Recognition of a Xenorhabdus ProQ/FinO domain by an antibody Fv

The target was a ProQ/FinO domain-containing protein from Xenorhabdus: MVTLEEKRRHEREARALLEGFWPALFCYRAPLPLKVGVLDDLISDAKARGLPFDKEILKKALASYTIRYRYQKTLAKGGKRYGLDGKANGMVTDEQQAYAKNLIIRRDAKAVLAKNLKK

The starting Fv, numbered sequentially along each chain, was: VH: QVQLVQSGAEVKKPGSSVKVSCKASGGTDSLLFVSWVRQAPGQGLEWMGWIIRLGGKTNYAQKFQGRVIITADESSNTAYMELNSLKSEDTAVYYCAKPEQRKRRRRGGTTETGFTIWGQGTMVTVSS VL: DIVLTQTPLSLPVSLGDQASISCRSSQSLDSSNGSSNLHWYLQKPGQSPKLLIYKASNRASGVPDRFSGSGSGTDFTLKISRVEAEDLGVYFCSQTTQDSPVTFGAGTKLELK

This is the structural model for those sequences.
């Protein structure tokens, strides 16, 4: 059973991991669309550097990054995807962009509803 | 300019326990991954274990398995090493150590690995 | 556990000498990216260890270029081209292979003749 406090702690610690060990790519305040296959790149790089971050830790940290509103907004703008070195590698497809736009519309609608209920 | 600041020296009796703290300060780096290493007087370095704060995963050297407990607290950005059932041969300087974490590359990014940041050490003396 | 064997354990020198320290691993330390997870530290008397060389051959920030590391697989060497007084102390090799306990060599004391 995961509490709200545990979920928030997980997000803060995932941020410290991603920004701390792969700062060329990860920036929570201004995220870039991630290269397809970036999880495999993280797994390989952690192993090569002798870091103890296994697949499950990296997968969960990545999931907490990509679910964020700011990340989905960046995907909704489209454009290039970026790898661990911070260089462009791949593109956001029209379908991926449209999916992200729809998620943003749903989240924006939920926020407006919640604000109106407080009135 | 992250620094690891450890708790002060301790004198302990055999059979007791000690808990040494290690706090990251002087910067905003998270104390996500920390190792503990000890050094008996005139001897070499001996790795004791590490913790990954995310998920609380630990790994202990077999020599210390069952006697060492490494923990970390996110809110205080502090890691702890507790060693139980102390013996005179546990008399040593205890270090915390970590790789450097960088938030955003500014100038001349770094690829340094290994233990780039060490605490000042904590002398633990076990004597009757 | 991965055993690191340092030789010599004591290395008496005169200032200005070249010095060479060996570290041998019980198994390969090479990683898939062509580097080796073998590091060198200097510990001066009364101080914490300080990283000198990481991944076998890369000097850490602020380390003078008279220090060089080389090697791969199981055999690694640290060289000091011209020993200075500030270089005296104990040198340790260490490995940080994923999924293995961290280990250190026994140390090499670099000291004046």
């Amino acid at each position: 059973m995961v509490t709200l406090e545990e979920k928030r702690r997980h997000e803060r610690e995932a941020r410290a991991l991603l920004e701390g060990f792969w700062p060329a790519l990860f920036c929570y305040r201004a995220p870039l669309p991630l290269k397809v296959g970036v999880l495999d790149d993280l797994i390989s790089d952690a192993k090569a550097r002798g870091l103890p971050f296994d697949k499950e830790i990296l997968k969960k940290a990545l999931a907490s990054y990509t679910i964020r509103y700011r990340y989905q907004k960046t995907l909704a703008k489209g454009g290039k995807r970026y790898g661990l070195d911070g260089k462009a590698n791949g593109m956001v497809t029209d379908e991926q962009q449209a999916y992200a736009k729809n998620l943003i519309i749903r989240r924006d609608a939920k926020a407006v509803l919640a604000k109106n209920l407080k009135k | 300019q992250v620094q690891l600041v450890q708790s002060g020296a301790e004198v302990k009796k055999p059979g007791s326990s000690v808990k040494v703290s290690c706090k990251a300060s002087g910067g905003t780096d998270s104390l996500l991954f920390v190792s503990w290493v000890r050094q008996a007087p005139g001897q070499g370095l001996e790795w004791m274990g590490w913790i990954i704060r995310l998920g609380g995963k630990t790994n202990y050297a077999q020599k210390f398995q069952g006697r060492v407990i490494i923990t970390a607290d996110e809110s205080s950005n502090t890691a702890y090493m507790e060693l139980n059932s102390l013996k005179s041969e546990d008399t040593a300087v205890y270090y915390c150590a970590k790789p450097e974490q960088r938030k955003r590359r500014r100038r001349g990014g770094t690829t340094e690995t290994g233990f780039t940041i060490w605490g000042q050490g904590t002398m633990v003396t076990v004597s009757s | 556990d991965i055993v690191l064997t340092q030789t010599p354990l004591s290395l008496p020198v005169s200032l200005g000498d070249q010095a060479s320290i060996s570290c041998r691993s019980s198994q390969s330390l090479d990683s898939s990216n062509g580097s080796s997870n073998l590091h060198w530290y200097l510990q001066k008397p009364g101080q914490s260890p300080k990283l000198l060389i990481y991944k076998a051959s890369n000097r850490a920030s602020g380390v003078p270029d008279r220090f060089s590391g080389s090697g791969s697989g199981t055999d690694f060497t640290l060289k000091i081209s011209r020993v200075e007084a500030e270089d005296l102390g104990v040198y340790f090799c260490s490995q940080t292979t994923q999924d293995s306990p961290v280990t250190f060599g026994a140390g090499t004391k670099l000291e004046l003749k």

All structures and outcomes here were computed, so each verdict reflects a prediction and not an assay.

Round 1 combined VH S30N and F33Y in CDR-H1 with VH R102Q in CDR-H3. On the target, VH Ser30 had grazed Ala16, VH Phe33 had rested on Pro52, and VH Arg102 had made a backbone-to-backbone hydrogen bond with Gly20. The predicted outcome for binding was an improvement, and all three mutations entered the baseline. The tyrosine reached target Phe53 as well as Pro52, while the other two positions kept their contacts. Broader aromatic packing may have helped, but no single mutation could be credited.

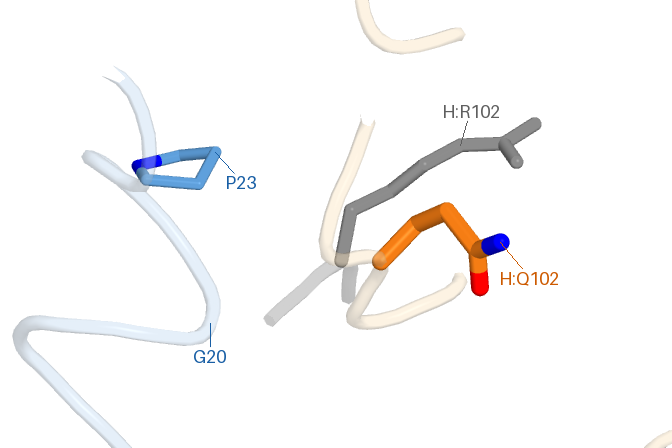
VH R102Q near target Gly20 and Pro23, with the old side chain in gray, the new one in orange and target residues in blue. The close-ups each come from a single predicted structure, whose polar contacts are dashed; some don't hold up in repeat predictions, and the text doesn't count them.

Round 2 introduced VH I52R with VL S32L and N37L. VH Ile52, in CDR-H2, had lain against target Pro52, Phe53 and Ile57. In CDR-L1, VL Ser32 had no stable contact, while VL Asn37 touched Arg49 and hydrogen-bonded to the Ala48 backbone. The modelled hold on the target was far looser, and the baseline stood. No reliable binding arrangement emerged. A charge driven into a nonpolar patch was a plausible cause, though leucine also could not make the asparagine's hydrogen bond.

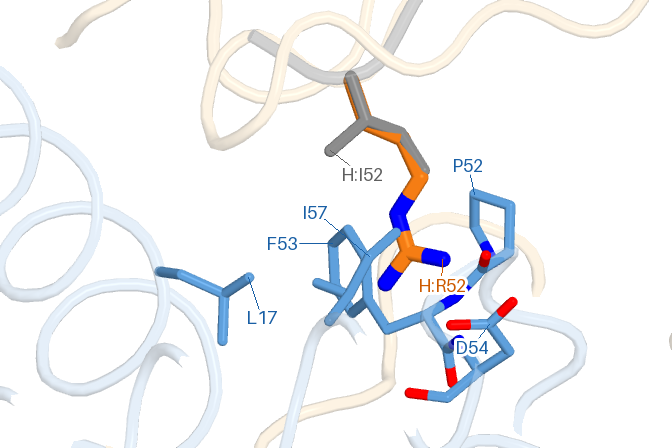
VH I52R, overlaid on the baseline pose, with target Leu17, Pro52, Phe53, Asp54 and Ile57.

Round 3 tested VH R53Q, VH Q101N and VL Q98T. VH Arg53 had formed a salt bridge with target Glu13, and VH Gln101 had contacted Gly20 and Phe21. VL Gln98 had touched Lys47 and hydrogen-bonded to the backbone of Leu51 and Phe53. The variant roughly kept its predicted affinity and was not adopted. The salt bridge and those hydrogen bonds disappeared, and VH Asn101 retained only Gly20, but the threonine settled against target Gly50, Leu51 and Pro52. New packing may have offset the polar losses.

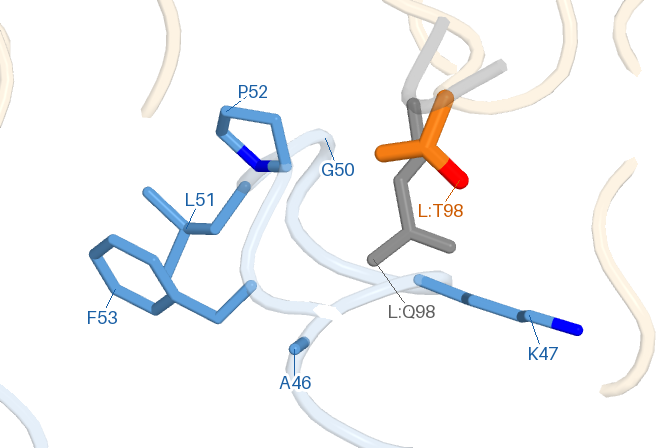
VL Q98T with target Ala46, Lys47, Gly50, Leu51, Pro52 and Phe53.

Round 4 made one mutation, VH W50V, where the CDR-H2 tryptophan had leaned on target Pro52. By the prediction it impaired binding, so the tryptophan stayed. Valine made no lasting contact with the target. Proline rings pack well against aromatic faces, and a short branched side chain probably could not span the gap.

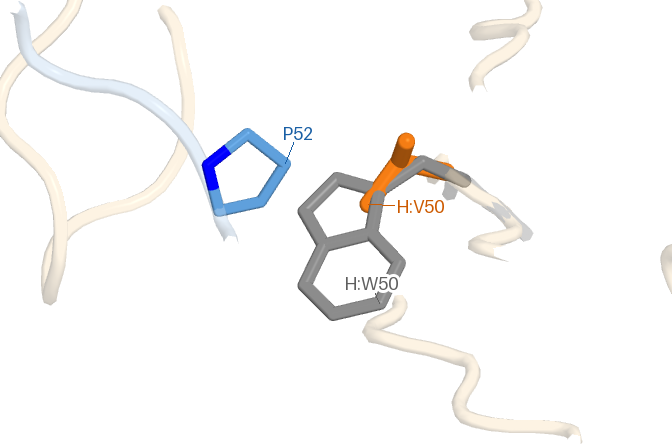
VH W50V beside target Pro52.

Round 5 brought together VH Y33R, VH L54N and VL S31Q. VH Tyr33 had covered target Pro52 and Phe53, VH Leu54 had lain along helical His10, Glu13 and Ala14, and VL Ser31 had touched Ala48. With these mutations, affinity was expected to fall steeply, and the baseline was retained. The complex could not be modelled with confidence. Replacing two packing residues with charged or polar ones likely undermined it, though the separate costs remained unknown.

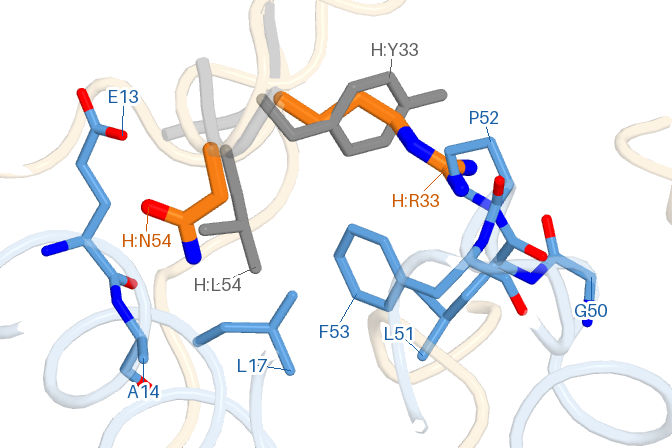
VH L54N and Y33R, overlaid on the baseline pose, with target Glu13, Ala14, Leu17 and Gly50 through Phe53.

Round 6 paired VH Y33F, on the ring that contacted target Pro52 and Phe53, with VL S31D and N33F, whose original residues both touched Ala48. The computed result was a decline in binding, and the set was dropped. All three positions kept their partners, and VL Phe33 added target Ser44. Elsewhere, VH Leu32 lost Phe53 and VH Ile52 lost Ile57. Disturbed neighboring packing may have mattered, but the decline could not be assigned to the missing tyrosine hydroxyl.

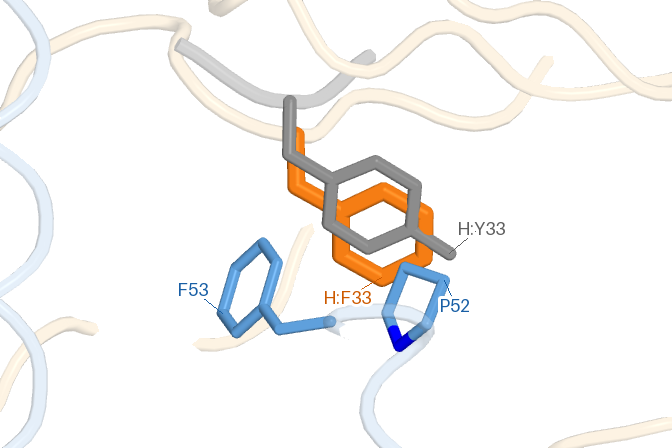
VH Y33F with target Pro52 and Phe53.

Round 7 tried VH Y33H alone, again changing the ring over target Pro52 and Phe53. The predicted grip was much weaker, and tyrosine remained. Histidine still touched both residues, although VH Leu32 lost Phe53. Contacts alone hardly explained so large an effect; a smaller, more polar ring may have covered this nonpolar surface poorly.

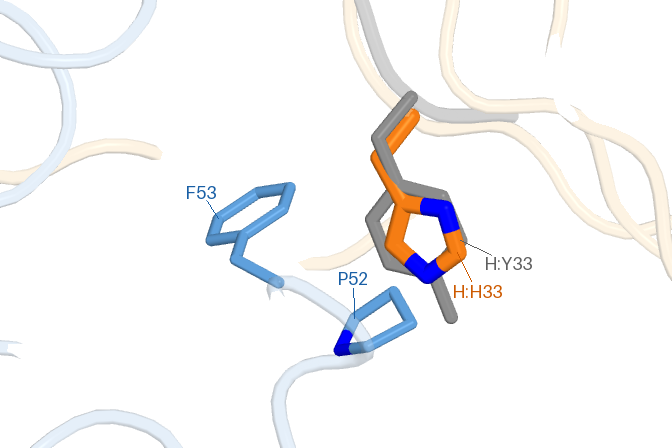
VH Y33H with target Pro52 and Phe53.

Round 8 examined VH T111Q, at a CDR-H3 threonine that only brushed target Arg49. The variant held about the same computed affinity, leaving the baseline unchanged. Glutamine found no consistent partner, which suggested that this position contributed little.

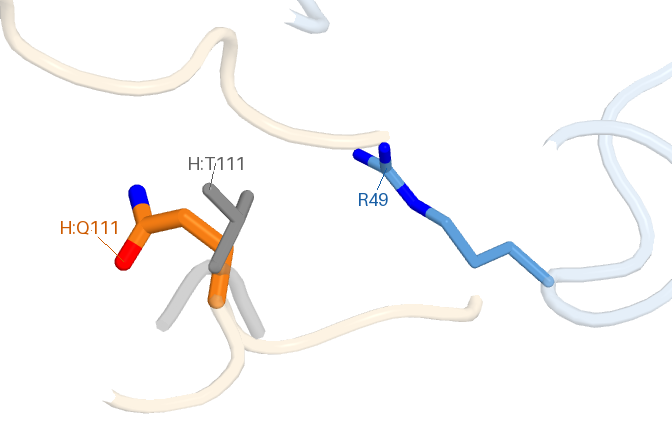
VH T111Q near target Arg49.

Round 9 turned to VH P99G, where the CDR-H3 proline had sat against target Phe21. The mutation was predicted to weaken binding and was set aside. Glycine lost that contact, the backbone hydrogen bond from VH Gln102 to Gly20 vanished, and VH Leu32 came away from Glu13 and Phe53. Proline probably supplied both a nonpolar surface and a restraint on the loop, neither of which glycine offers.

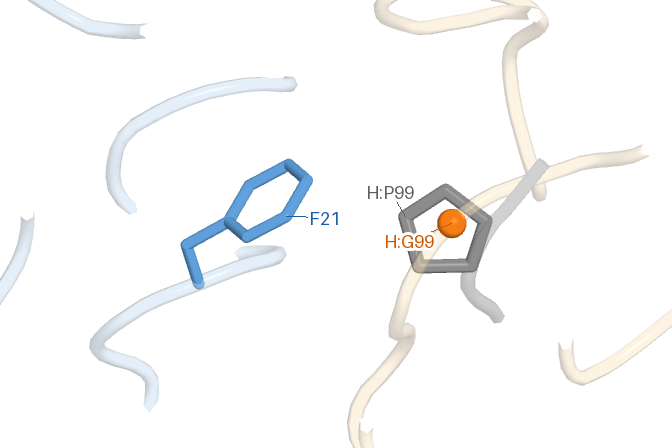
VH P99G beside target Phe21.

Round 10 applied VH I52W to the isoleucine nestled among target Pro52, Phe53 and Ile57. Modelled affinity fell sharply, and isoleucine was kept. Tryptophan reached Leu17 and retained Phe53 and Ile57 but lost Pro52, while VH Leu32 lost Phe53. The indole was probably too bulky to fit without disturbing its neighbors.

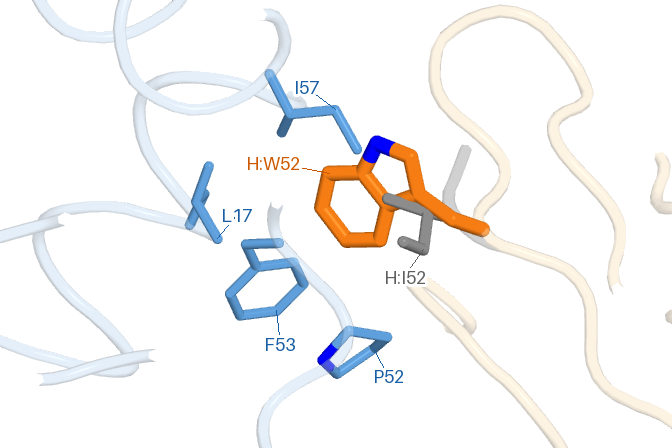
VH I52W with target Leu17, Pro52, Phe53 and Ile57.

Round 11 combined VH R104S with VL S32Q and N37D. VH Arg104 had skimmed target Pro23, VL Ser32 had no regular partner, and VL Asn37 had touched Arg49 and bonded to the Ala48 backbone. The predicted outcome was essentially no change, and none was carried forward. VH Ser104 still skimmed Pro23, VL Gln32 remained free, and VL Asp37 stayed against Arg49 while its hydrogen bond moved to the Gly50 backbone. This edge of the interface appeared to accept alternative polar arrangements.

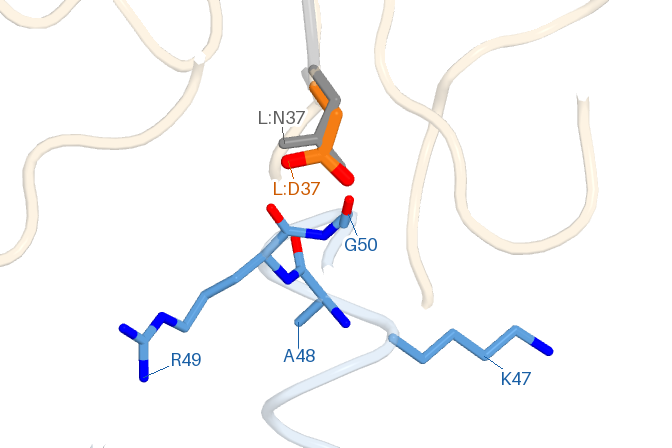
VL N37D with target Lys47, Ala48, Arg49 and Gly50.

Round 12 shortened a side chain with VH Q102N, at the residue whose backbone bonded to that of target Gly20. The computed hold was neither appreciably tighter nor looser, so glutamine stayed. Asparagine preserved the bond and added contact with Pro23. Arginine, glutamine and asparagine had all supported this bond, as befits an interaction made by the main chain.

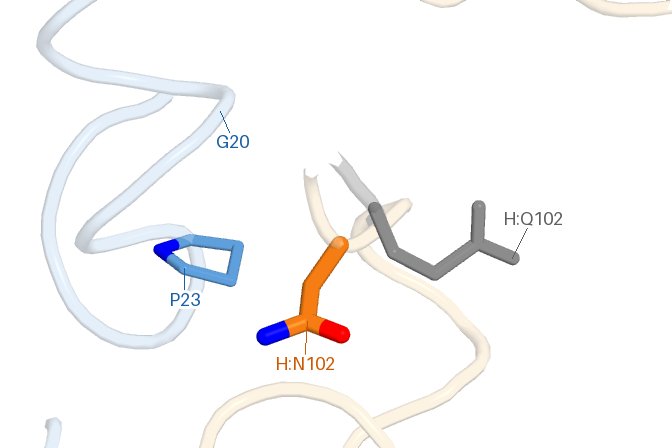
VH Q102N with target Gly20 and Pro23.

Round 13 introduced VH L32V in CDR-H1, where leucine had contacted target Glu13, Leu17 and Phe53. The variant gained predicted affinity and became the baseline. Valine gave up Glu13, kept Leu17 and Phe53, and added Ala16 and Phe21. VH Leu54 also reached Leu17, and framework VH Glu74 regained contacts with Arg9 and Glu13 that had lapsed in round 1. The more compact side chain apparently let the heavy chain seat more snugly against the helix.

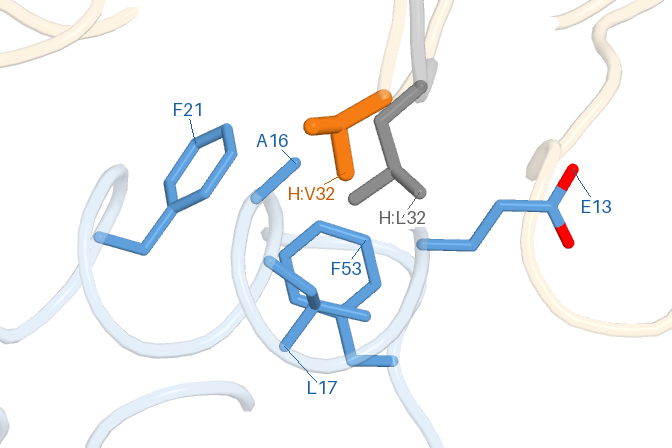
VH L32V with target Glu13, Ala16, Leu17, Phe21 and Phe53.

Round 14 tested VH I52F, replacing the isoleucine that met target Pro52, Phe53 and Ile57. Binding was predicted to suffer greatly, and the mutation was rejected. Phenylalanine kept all three partners, but VH Leu54 lost Leu17 and Ala61, and VH Glu74 lost Glu13. As with tryptophan, a large flat ring seemed to displace the surrounding packing.

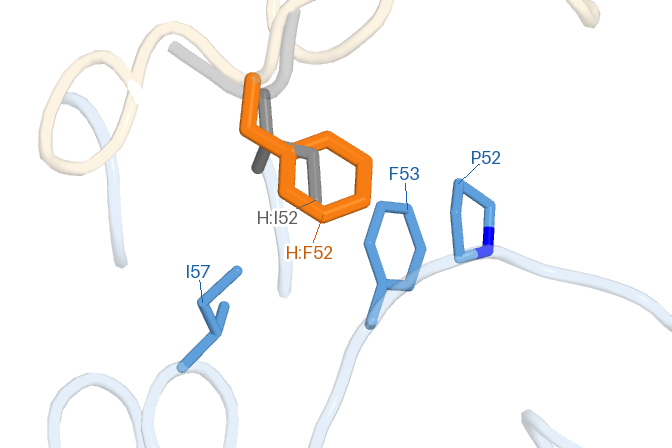
VH I52F with target Pro52, Phe53 and Ile57.

The best design, from round 13, carried VH S30N, L32V, F33Y and R102Q, with VL unchanged. It had a confidently modelled interface and was predicted to bind better than the starting Fv: VH: QVQLVQSGAEVKKPGSSVKVSCKASGGTDNLVYVSWVRQAPGQGLEWMGWIIRLGGKTNYAQKFQGRVIITADESSNTAYMELNSLKSEDTAVYYCAKPEQQKRRRRGGTTETGFTIWGQGTMVTVSS VL: DIVLTQTPLSLPVSLGDQASISCRSSQSLDSSNGSSNLHWYLQKPGQSPKLLIYKASNRASGVPDRFSGSGSGTDFTLKISRVEAEDLGVYFCSQTTQDSPVTFGAGTKLELK

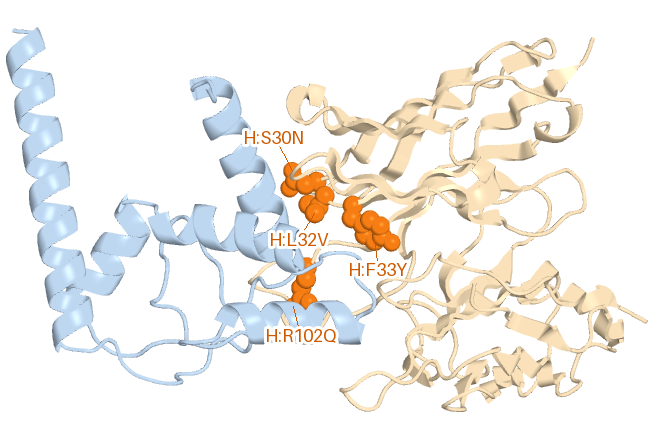
The final complex, with the target in pale blue, the binder in pale orange and side chains that differ from the start as orange spheres.

The predictions favored close-fitting, largely nonpolar contact with the target's Pro52–Phe53 loop and the helical face bearing Leu17 and Phe21. They called for large aromatics over Pro52, with tyrosine at VH 33 and tryptophan at VH 50, and compact aliphatics beside Phe53, with valine at VH 32 and isoleucine at VH 52. Proline was preferred at VH 99 against Phe21. VH Leu54 extended this packing, though it was never varied alone.

Around that core, the best model placed salt bridges from VH Arg53, Lys57 and Glu74 to target Glu13, Asp54 and Arg12, respectively, and hydrogen bonds from VH Gln102, VL Asn37 and VL Gln98 to the target backbone. The polar contacts that were varied often appeared replaceable. The predictions argued chiefly against bulky rings at VH 52, histidine at VH 33, valine at VH 50 and glycine at VH 99, and, less directly, against placing a charge on the nonpolar patch.